Biochemist: The target is a GAF domain-containing protein from Bacteroidia: MSKKLEKYDRLYEQIKQYIVTTEDIWARLATMEAVLHHKMQTFFWTGVYVLVDDELLVRSYQGPVACQKLRHHTGVCWAAVSSGKTVIVPNVEEFPGHIACNSASKSEIVIPLRDREGKVFGCLDVDSDRPDAFDEEDEQGLCKILSLLYSN

The starting design is a 64-residue minibinder: MSKILKKLEKLMEKYPENFKKIYNRYRRLGLSKKEAKKMLALIFYGPIVDEEDEKDYEEFINSD

Computed backbone of the complex, before any changes:
Amino acid sequence: MSKKLEKYDRLYEQIKQYIVTTEDIWARLATMEAVLHHKMQTFFWTGVYVLVDDELLVRSYQGPVACQKLRHHTGVCWAAVSSGKTVIVPNVEEFPGHIACNSASKSEIVIPLRDREGKVFGCLDVDSDRPDAFDEEDEQGLCKILSLLYSN
Amino acid sequence: MSKILKKLEKLMEKYPENFKKIYNRYRRLGLSKKEAKKMLALIFYGPIVDEEDEKDYEEFINSD
């Protein structure tokens, strides 16, 4: 197992312990974001966008002030939400359709968030100020942590 | 040729390695060539907004 996946496994166990006091998914997401953002050196911005009336609106997040609303059904978050698939962008600066909420962002991973029925209701969006910061191991580790969203 | 397809072709010429990384990851995940190209178009330009763009998009995702 890689060093990165071992770190995600340790964070999984920590988060599992922290969330035992509530089943509220919004409290759990905020906790996941705080733990991940503080422990992962490459996480420059860690947050959640939620579908509300055909717009993506920010909810909880860690990092500098972000766009409160993602417009025009374009960009990495919208691609993830509408496709239901994780999107990993190695270099956002080569992404002319990308609307950068923060100019320090260099790479990005976006994972769709699903309700109990499997319907996408939003996404977890992680930006790094380093290019090429995310790969399939980040998808694997983050998805494992997100599996705790509905755990008892 | 639609505006979306022409813009995407120019971007692929200018930044071939970035596009190749994204495309190849989806191919490794088991998406077809058509599905992987659809993800590229969706990421860069969002959903198709009219019939002419839809036709050009279908031609793009079906190209080799």

How does it sit?

Structural biologist: The structures are computed rather than measured, and so is every verdict on whether a change strengthens, weakens or preserves binding. The binder's second helix lies along the target's T86 to P90 stretch, with its K21, R25 and R28 forming salt bridges to target D132, E139 and E136, respectively. The third helix covers target A79, S83 and V87 and reaches H73 and F95. The first helix and the loop after it meet target P96 and E94. From here on, residues numbered up to 64 are the binder's, and higher numbers are the target's.

Biochemist: What does K14→L/R25→Y/P47→S do?

Structural biologist: K14 has no lasting contact, and P47 rests on target H73. Besides its salt bridge, R25 lies against I88 and E136 and hydrogen-bonds to the T86 backbone. The mutant shows a large predicted gain and becomes the parent sequence. Y25 spreads over I88, E136 and E139, hydrogen-bonding to E139. S47 bonds to the P96 backbone, Y45 now meets H73, and L14 stays clear. Tyrosine plausibly suits a patch that is part hydrophobic and part acidic, though the three substitutions share the credit.

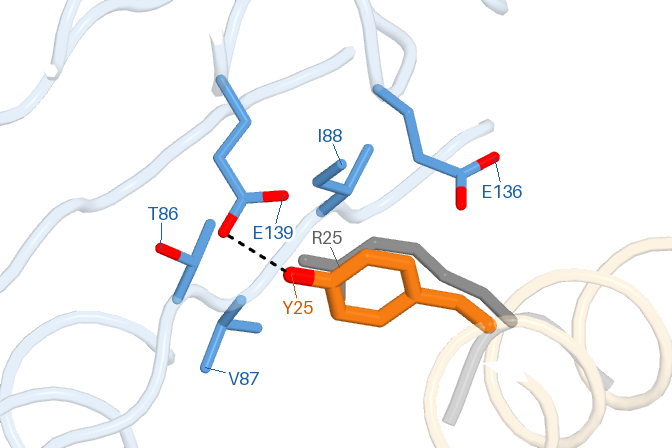
R25→Y near target T86, I88, E136 and E139, with the old side chain gray, the new one orange and target residues blue. Here and below, any dashes link polar atoms that lie close in one sampled model; a bond that most other predictions lack is treated as absent in the text.

Biochemist: And N18→M, in the second helix?

Structural biologist: N18 now touches target P90 and F95 and hydrogen-bonds to the N91 backbone. Predicted affinity rises, so methionine is kept. It gives up the hydrogen bond but stays on both rings, which probably prefer a nonpolar partner.

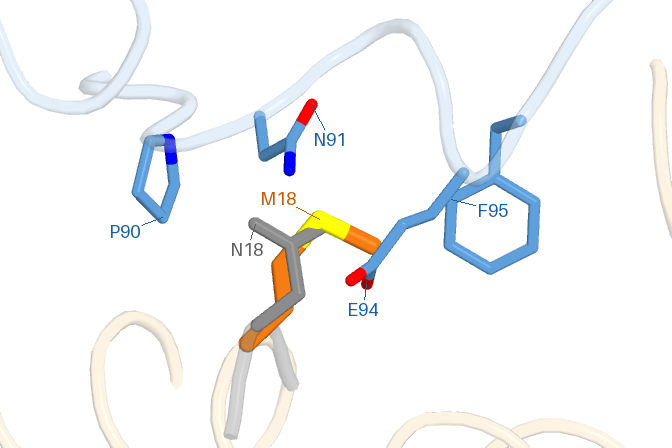
N18→M beside target P90, N91, E94 and F95.

Biochemist: What about Y25→M/L31→I/Y45→F?

Structural biologist: Y25 covers target I88, E136 and E139, loop residue L31 leans on K85, and Y45 touches and hydrogen-bonds to H73. Predicted affinity falls steeply, and the parent sequence stands. The binder cannot be placed reliably. Removing two hydrogen-bonding hydroxyls may matter, but no single substitution can be blamed.

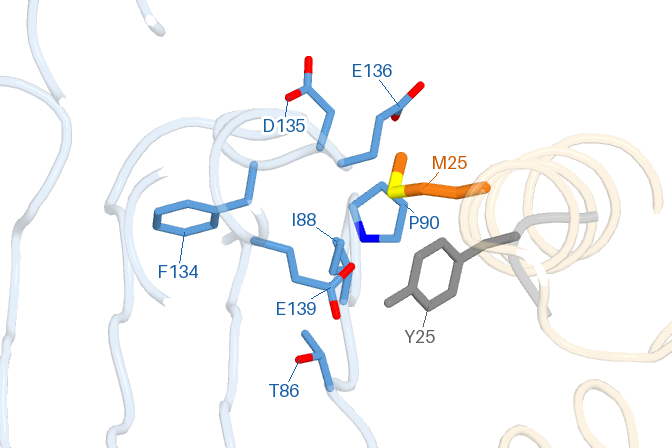
Y25→M with target residues including I88, E136 and E139.

Biochemist: How does E9→L/Y25→R/S47→P fare?

Structural biologist: E9 is off the interface, Y25 sits as before, and S47 touches target F95 in this model. The mutant is predicted to bind far more weakly and is dropped. R25 and P47 resume their starting contacts, Y45 leaves H73, and L9 touches nothing steadily. This suggests that Y25, S47 or both drove the earlier gain, although L9 could contribute to the loss.

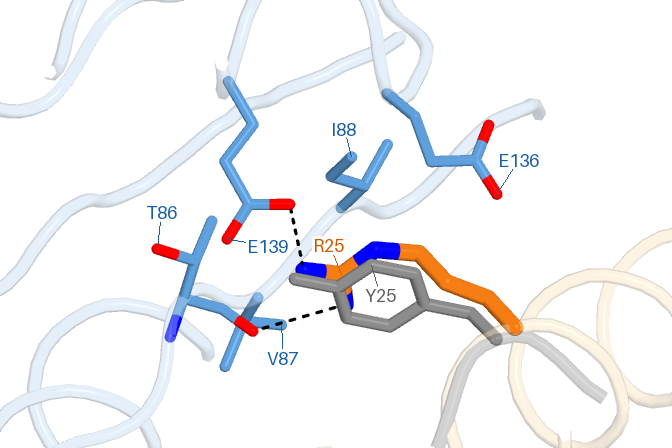
Y25→R near target T86, I88, E136 and E139.

Biochemist: What happens with I43→R, in the third helix?

Structural biologist: I43 nestles against target A79 and V87. Arginine brings a large predicted loss, with no dependable model of the complex. A long, charged side chain probably has no place on this small hydrophobic patch.

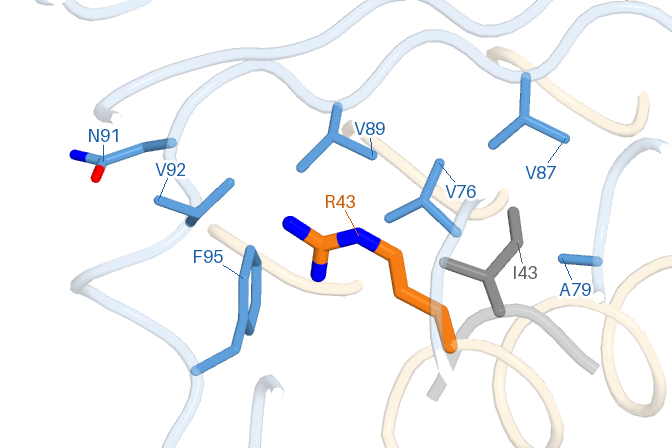
I43→R among target residues including V76, A79, V87 and V89.

Biochemist: And I43→W?

Structural biologist: Replacing that same contact with A79 and V87 by tryptophan is predicted to impair binding severely, again leaving the placement uncertain. Hydrophobicity alone seems insufficient. Both replacements are larger than isoleucine, so space is probably tight, and I43 stays.

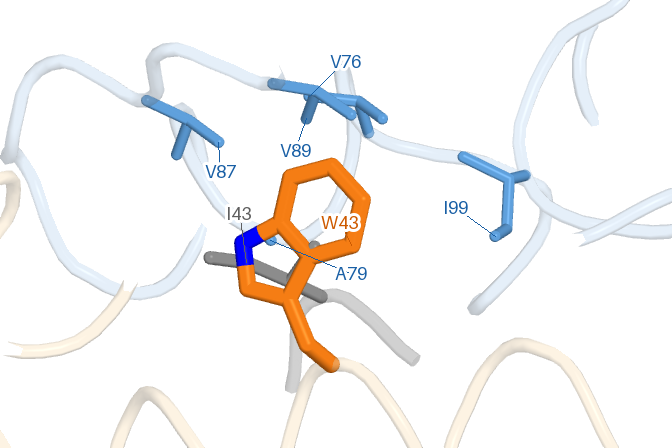
I43→W laid onto the parent sequence's pose, near target V76, A79, V87 and V89.

Biochemist: What does E51→A do?

Structural biologist: E51, in the fourth helix, has no persistent contact with the target. Predicted affinity is essentially unchanged, and the substitution is not adopted. Alanine makes no contact either, as fits a position outside the interface.

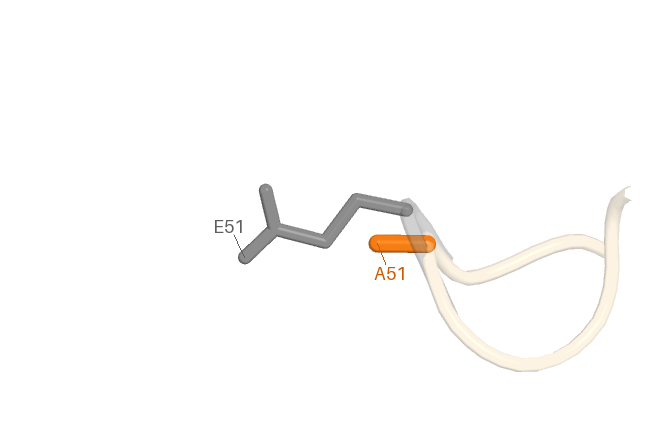
E51→A, with no target residue close enough to draw.

Biochemist: How about Y26→M/M39→I/F44→D?

Structural biologist: Y26 touches target K85 and hydrogen-bonds to the T86 backbone, M39 lies across S83 and K85, and F44 meets F95. The combination is predicted to diminish binding greatly and is discarded. No trustworthy arrangement emerges. Losing the backbone bond, shortening residue 39 and putting a charge beside F95 could each contribute.

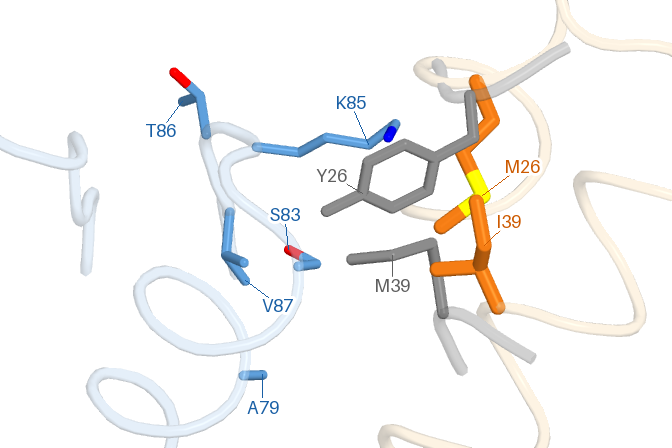
M39→I and Y26→M laid onto the parent sequence's pose, near target S83, K85 and T86.

Biochemist: And F44→Y by itself?

Structural biologist: That adds a hydroxyl to the ring touching target F95. Predicted affinity falls, so phenylalanine remains. Tyrosine still meets F95, and the contacts don't explain the loss. Perhaps a polar group is costly in these nonpolar surroundings, which would also fit the aspartate mutant.

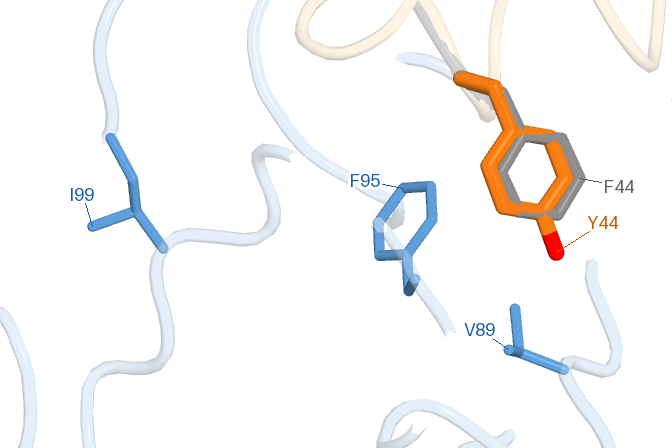
F44→Y beside target V89, F95 and I99.

Biochemist: What comes of L29→K/Y57→F?

Structural biologist: L29, in the second helix, has no regular contact, while Y57, in the fourth, only grazes target H73. The pair is predicted to improve binding, and both enter the parent sequence. K29 forms a salt bridge with E139, and F57 settles against H73. Either could help: one complements the acidic patch, and the other adds ring packing.

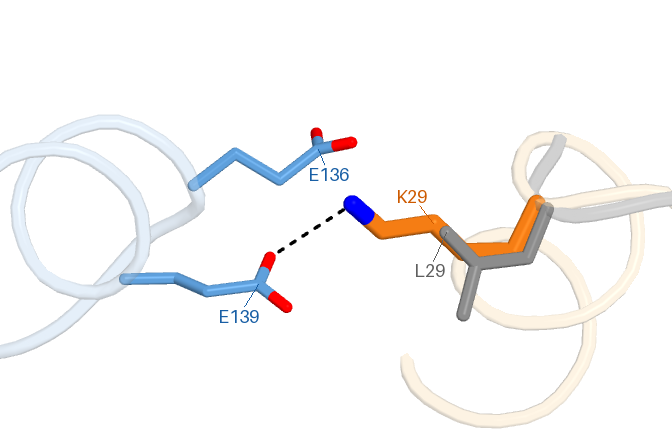
L29→K near target E136 and E139.

Biochemist: And Y15→N, in the loop after the first helix?

Structural biologist: Y15 rests on target E94 and P96. This mutant is predicted to bind more tightly and is carried forward. N15 touches F95 instead, as does L11, while K21 loses its contact with P90. The smaller residue may let this end of the binder close around F95.

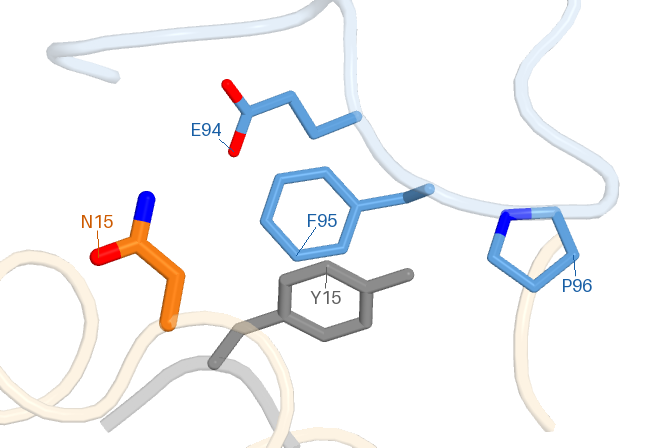
Y15→N beside target E94, F95 and P96.

Biochemist: What about S47→M/F57→H?

Structural biologist: S47 hydrogen-bonds to the target's P96 backbone, and F57 lies on H73. Predicted affinity falls sharply, so neither is kept. M47 touches F95 and H98, and H57 both touches H73 and bonds to its backbone, but Y45 loses H73. The new contacts apparently don't repay the loss of that one and serine's hydrogen bond.

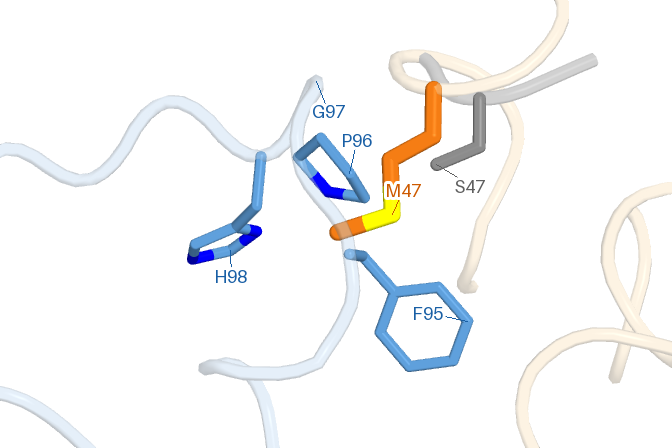
S47→M near target F95, P96, G97 and H98.

Biochemist: How does K21→R/Y25→F/S47→Q compare?

Structural biologist: K21 pairs with target D132, while Y25 and S47 hydrogen-bond to E139 and the P96 backbone. A large predicted loss leaves the parent sequence in place. R21 keeps the salt bridge and adds P90, F25 covers the tyrosine's patch plus T86, and Q47 touches F95. With packing plentiful, the two missing hydrogen bonds are likely suspects, though neither is tested alone.

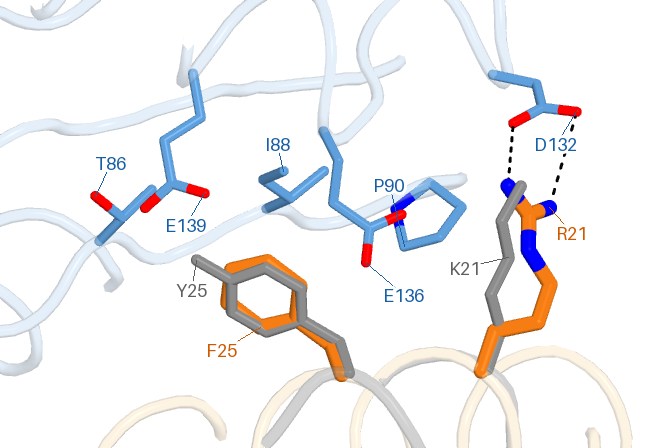
Y25→F and K21→R near target I88, P90, D132, E136 and E139.

Biochemist: What does I22→F do?

Structural biologist: I22 presses on target P90 from the second helix. Phenylalanine is predicted to bind much more weakly, and no convincing complex forms in the model. Its ring may be too large for the space between helix and target.

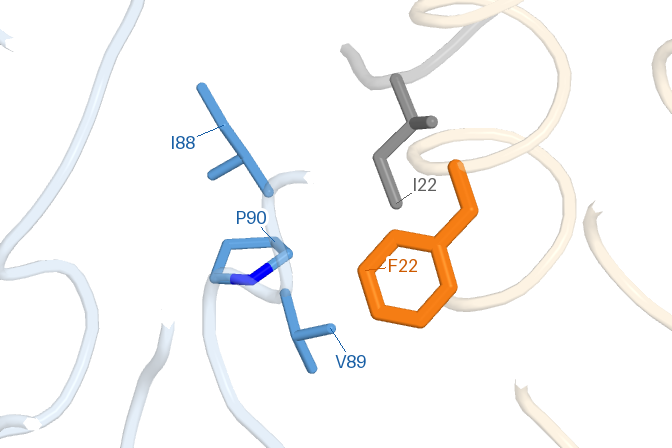
I22→F beside target I88, V89 and P90.

Biochemist: And I22→W?

Structural biologist: With tryptophan replacing the same P90 contact, predicted affinity again falls a long way and the binder's position is unresolved. That fits a size limit, and isoleucine is retained.

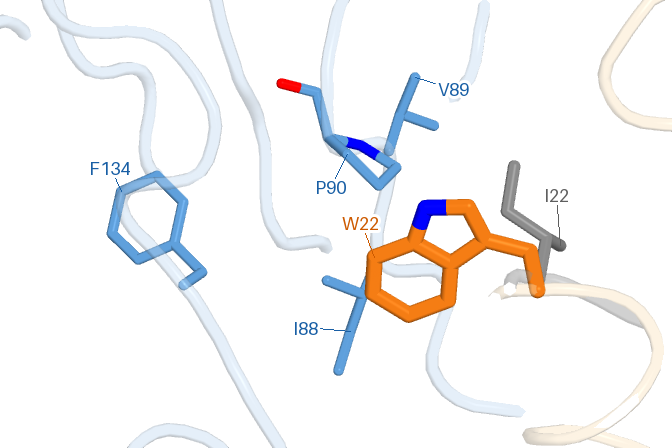
I22→W laid onto the parent sequence's pose, near target I88, V89, P90 and F134.

Biochemist: What about I22→T/Y25→R?

Structural biologist: These alter the contact with target P90 and the one spanning I88, E136 and E139. The mutant is predicted to impair binding heavily and is set aside. T22 only brushes F95, and R25 touches I88 and E136 and bonds to the I88 backbone, but misses E139. M18 gains E94, yet L11 and F19 leave F95, and F57 leaves H73. Threonine may be too small and polar to hold the helix in place, although arginine could be responsible too.

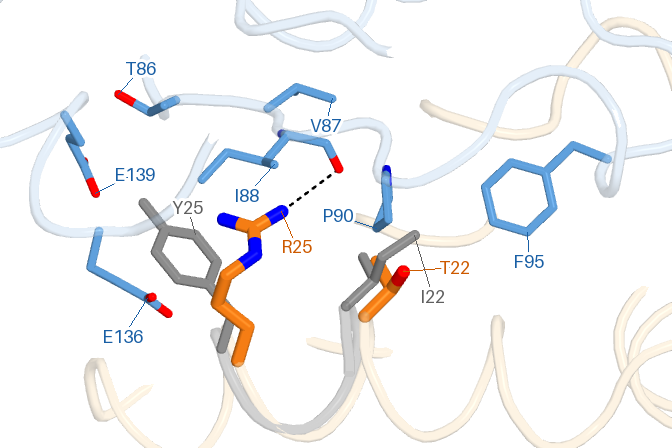
Y25→R and I22→T with target residues including I88, P90, F95, E136 and E139.

Biochemist: How does Y45→L fare?

Structural biologist: Y45 lies against target H73. Leucine is predicted to diminish binding, so tyrosine stays. L45 makes no stable contact, and S47 loses its bond to P96, although F44 gains V89 and I48 gains G97. The tyrosine may help position the end of the third helix.

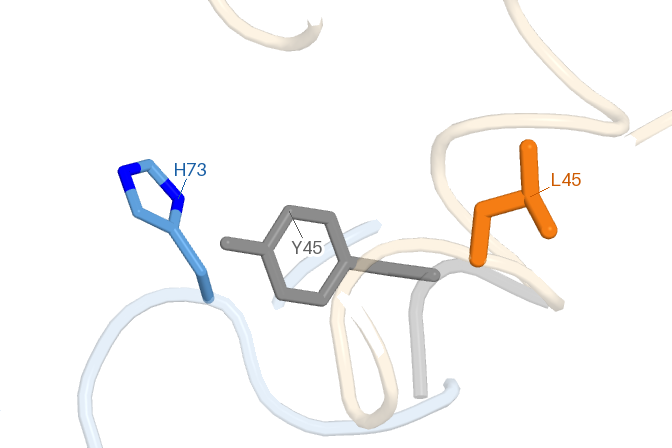
Y45→L beside target H73.

Biochemist: And F19→W/L42→Y?

Structural biologist: F19 touches target F95, and L42 sits on A79. Predicted affinity falls markedly, and both are rejected. Y42 spreads over A79, S82 and S83, K21 gains P90, and I43 reaches F95. However, W19 and L11 are off F95, and F57 is off H73. The extra bulk at either position may shift the binder.

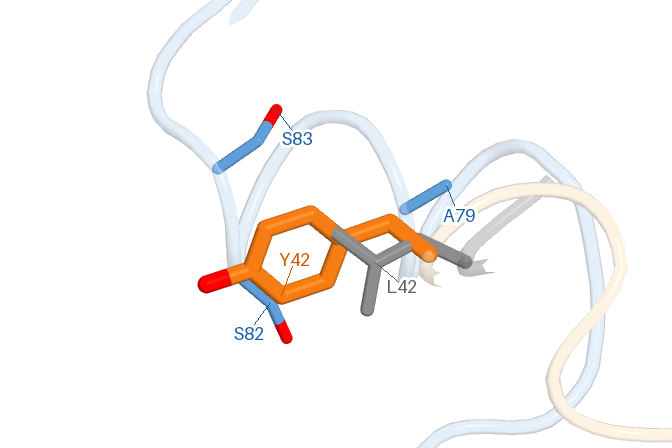
L42→Y near target A79, S82 and S83.

Biochemist: What happens with Y25→Q/Y45→L?

Structural biologist: One tyrosine covers target I88, E136 and E139, and the other touches H73. The predicted loss is large, and the parent sequence holds. Q25 merely skims I88 and E136, while L45 again makes no lasting contact, S47 loses its bond and I48 meets G97. Since Y45→L alone costs less, glutamine probably adds to the damage by leaving the patch poorly covered.

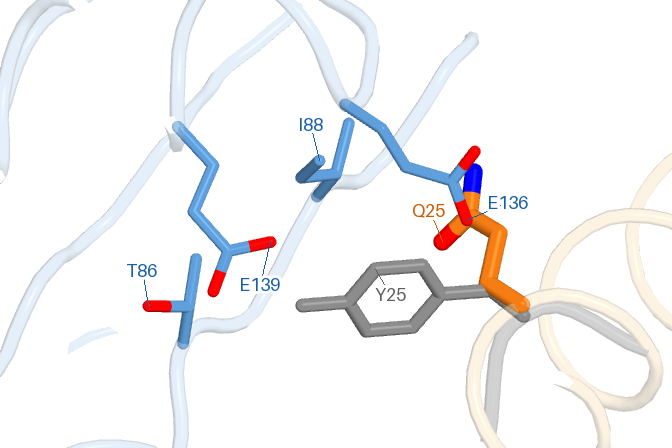
Y25→Q near target T86, I88, E136 and E139.

Biochemist: Which design is best overall?

Structural biologist: The one carrying K14→L/Y15→N/N18→M/R25→Y/L29→K/P47→S/Y57→F. It is predicted to bind far more tightly than the starting design, and its interface is modelled with confidence.

Its sequence is: MSKILKKLEKLMELNPEMFKKIYNYYRRKGLSKKEAKKMLALIFYGSIVDEEDEKDFEEFINSD

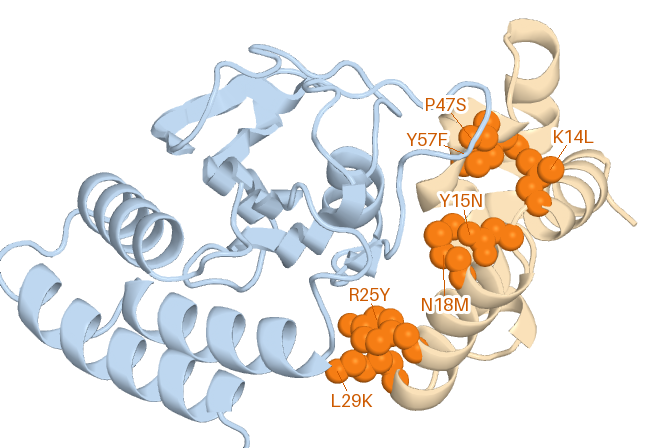
The whole final complex, with the target pale blue, the binder pale orange and side chains that differ from the start as orange spheres.

Biochemist: So what does this target want from a binder?

Structural biologist: The predictions favor a snug, mostly nonpolar center. The binder's I22 sits on target P90 and I43 on A79 and V87, with M39 and L42 nearby. Target F95 is surrounded by L11, M18, F19, F44 and N15. Single substitutions support methionine over asparagine at 18, asparagine over tyrosine at 15, and phenylalanine over tyrosine at 44.

Around that center, they favor tyrosine at 25, with its ring on target I88 and its hydroxyl available to E139, and serine at 47 for the P96 backbone, though both preferences come from combined mutants. Y26 bonds to the T86 backbone, the aromatic Y45 and F57 meet H73, and the positive K21, R28 and K29 pair with D132, E136 and E139.

The predictions argue against large rings at 22, bulk or charge at 43, polar groups at 44 and leucine at 45, and against giving up the hydroxyls at 25 and 47 in exchange for more packing.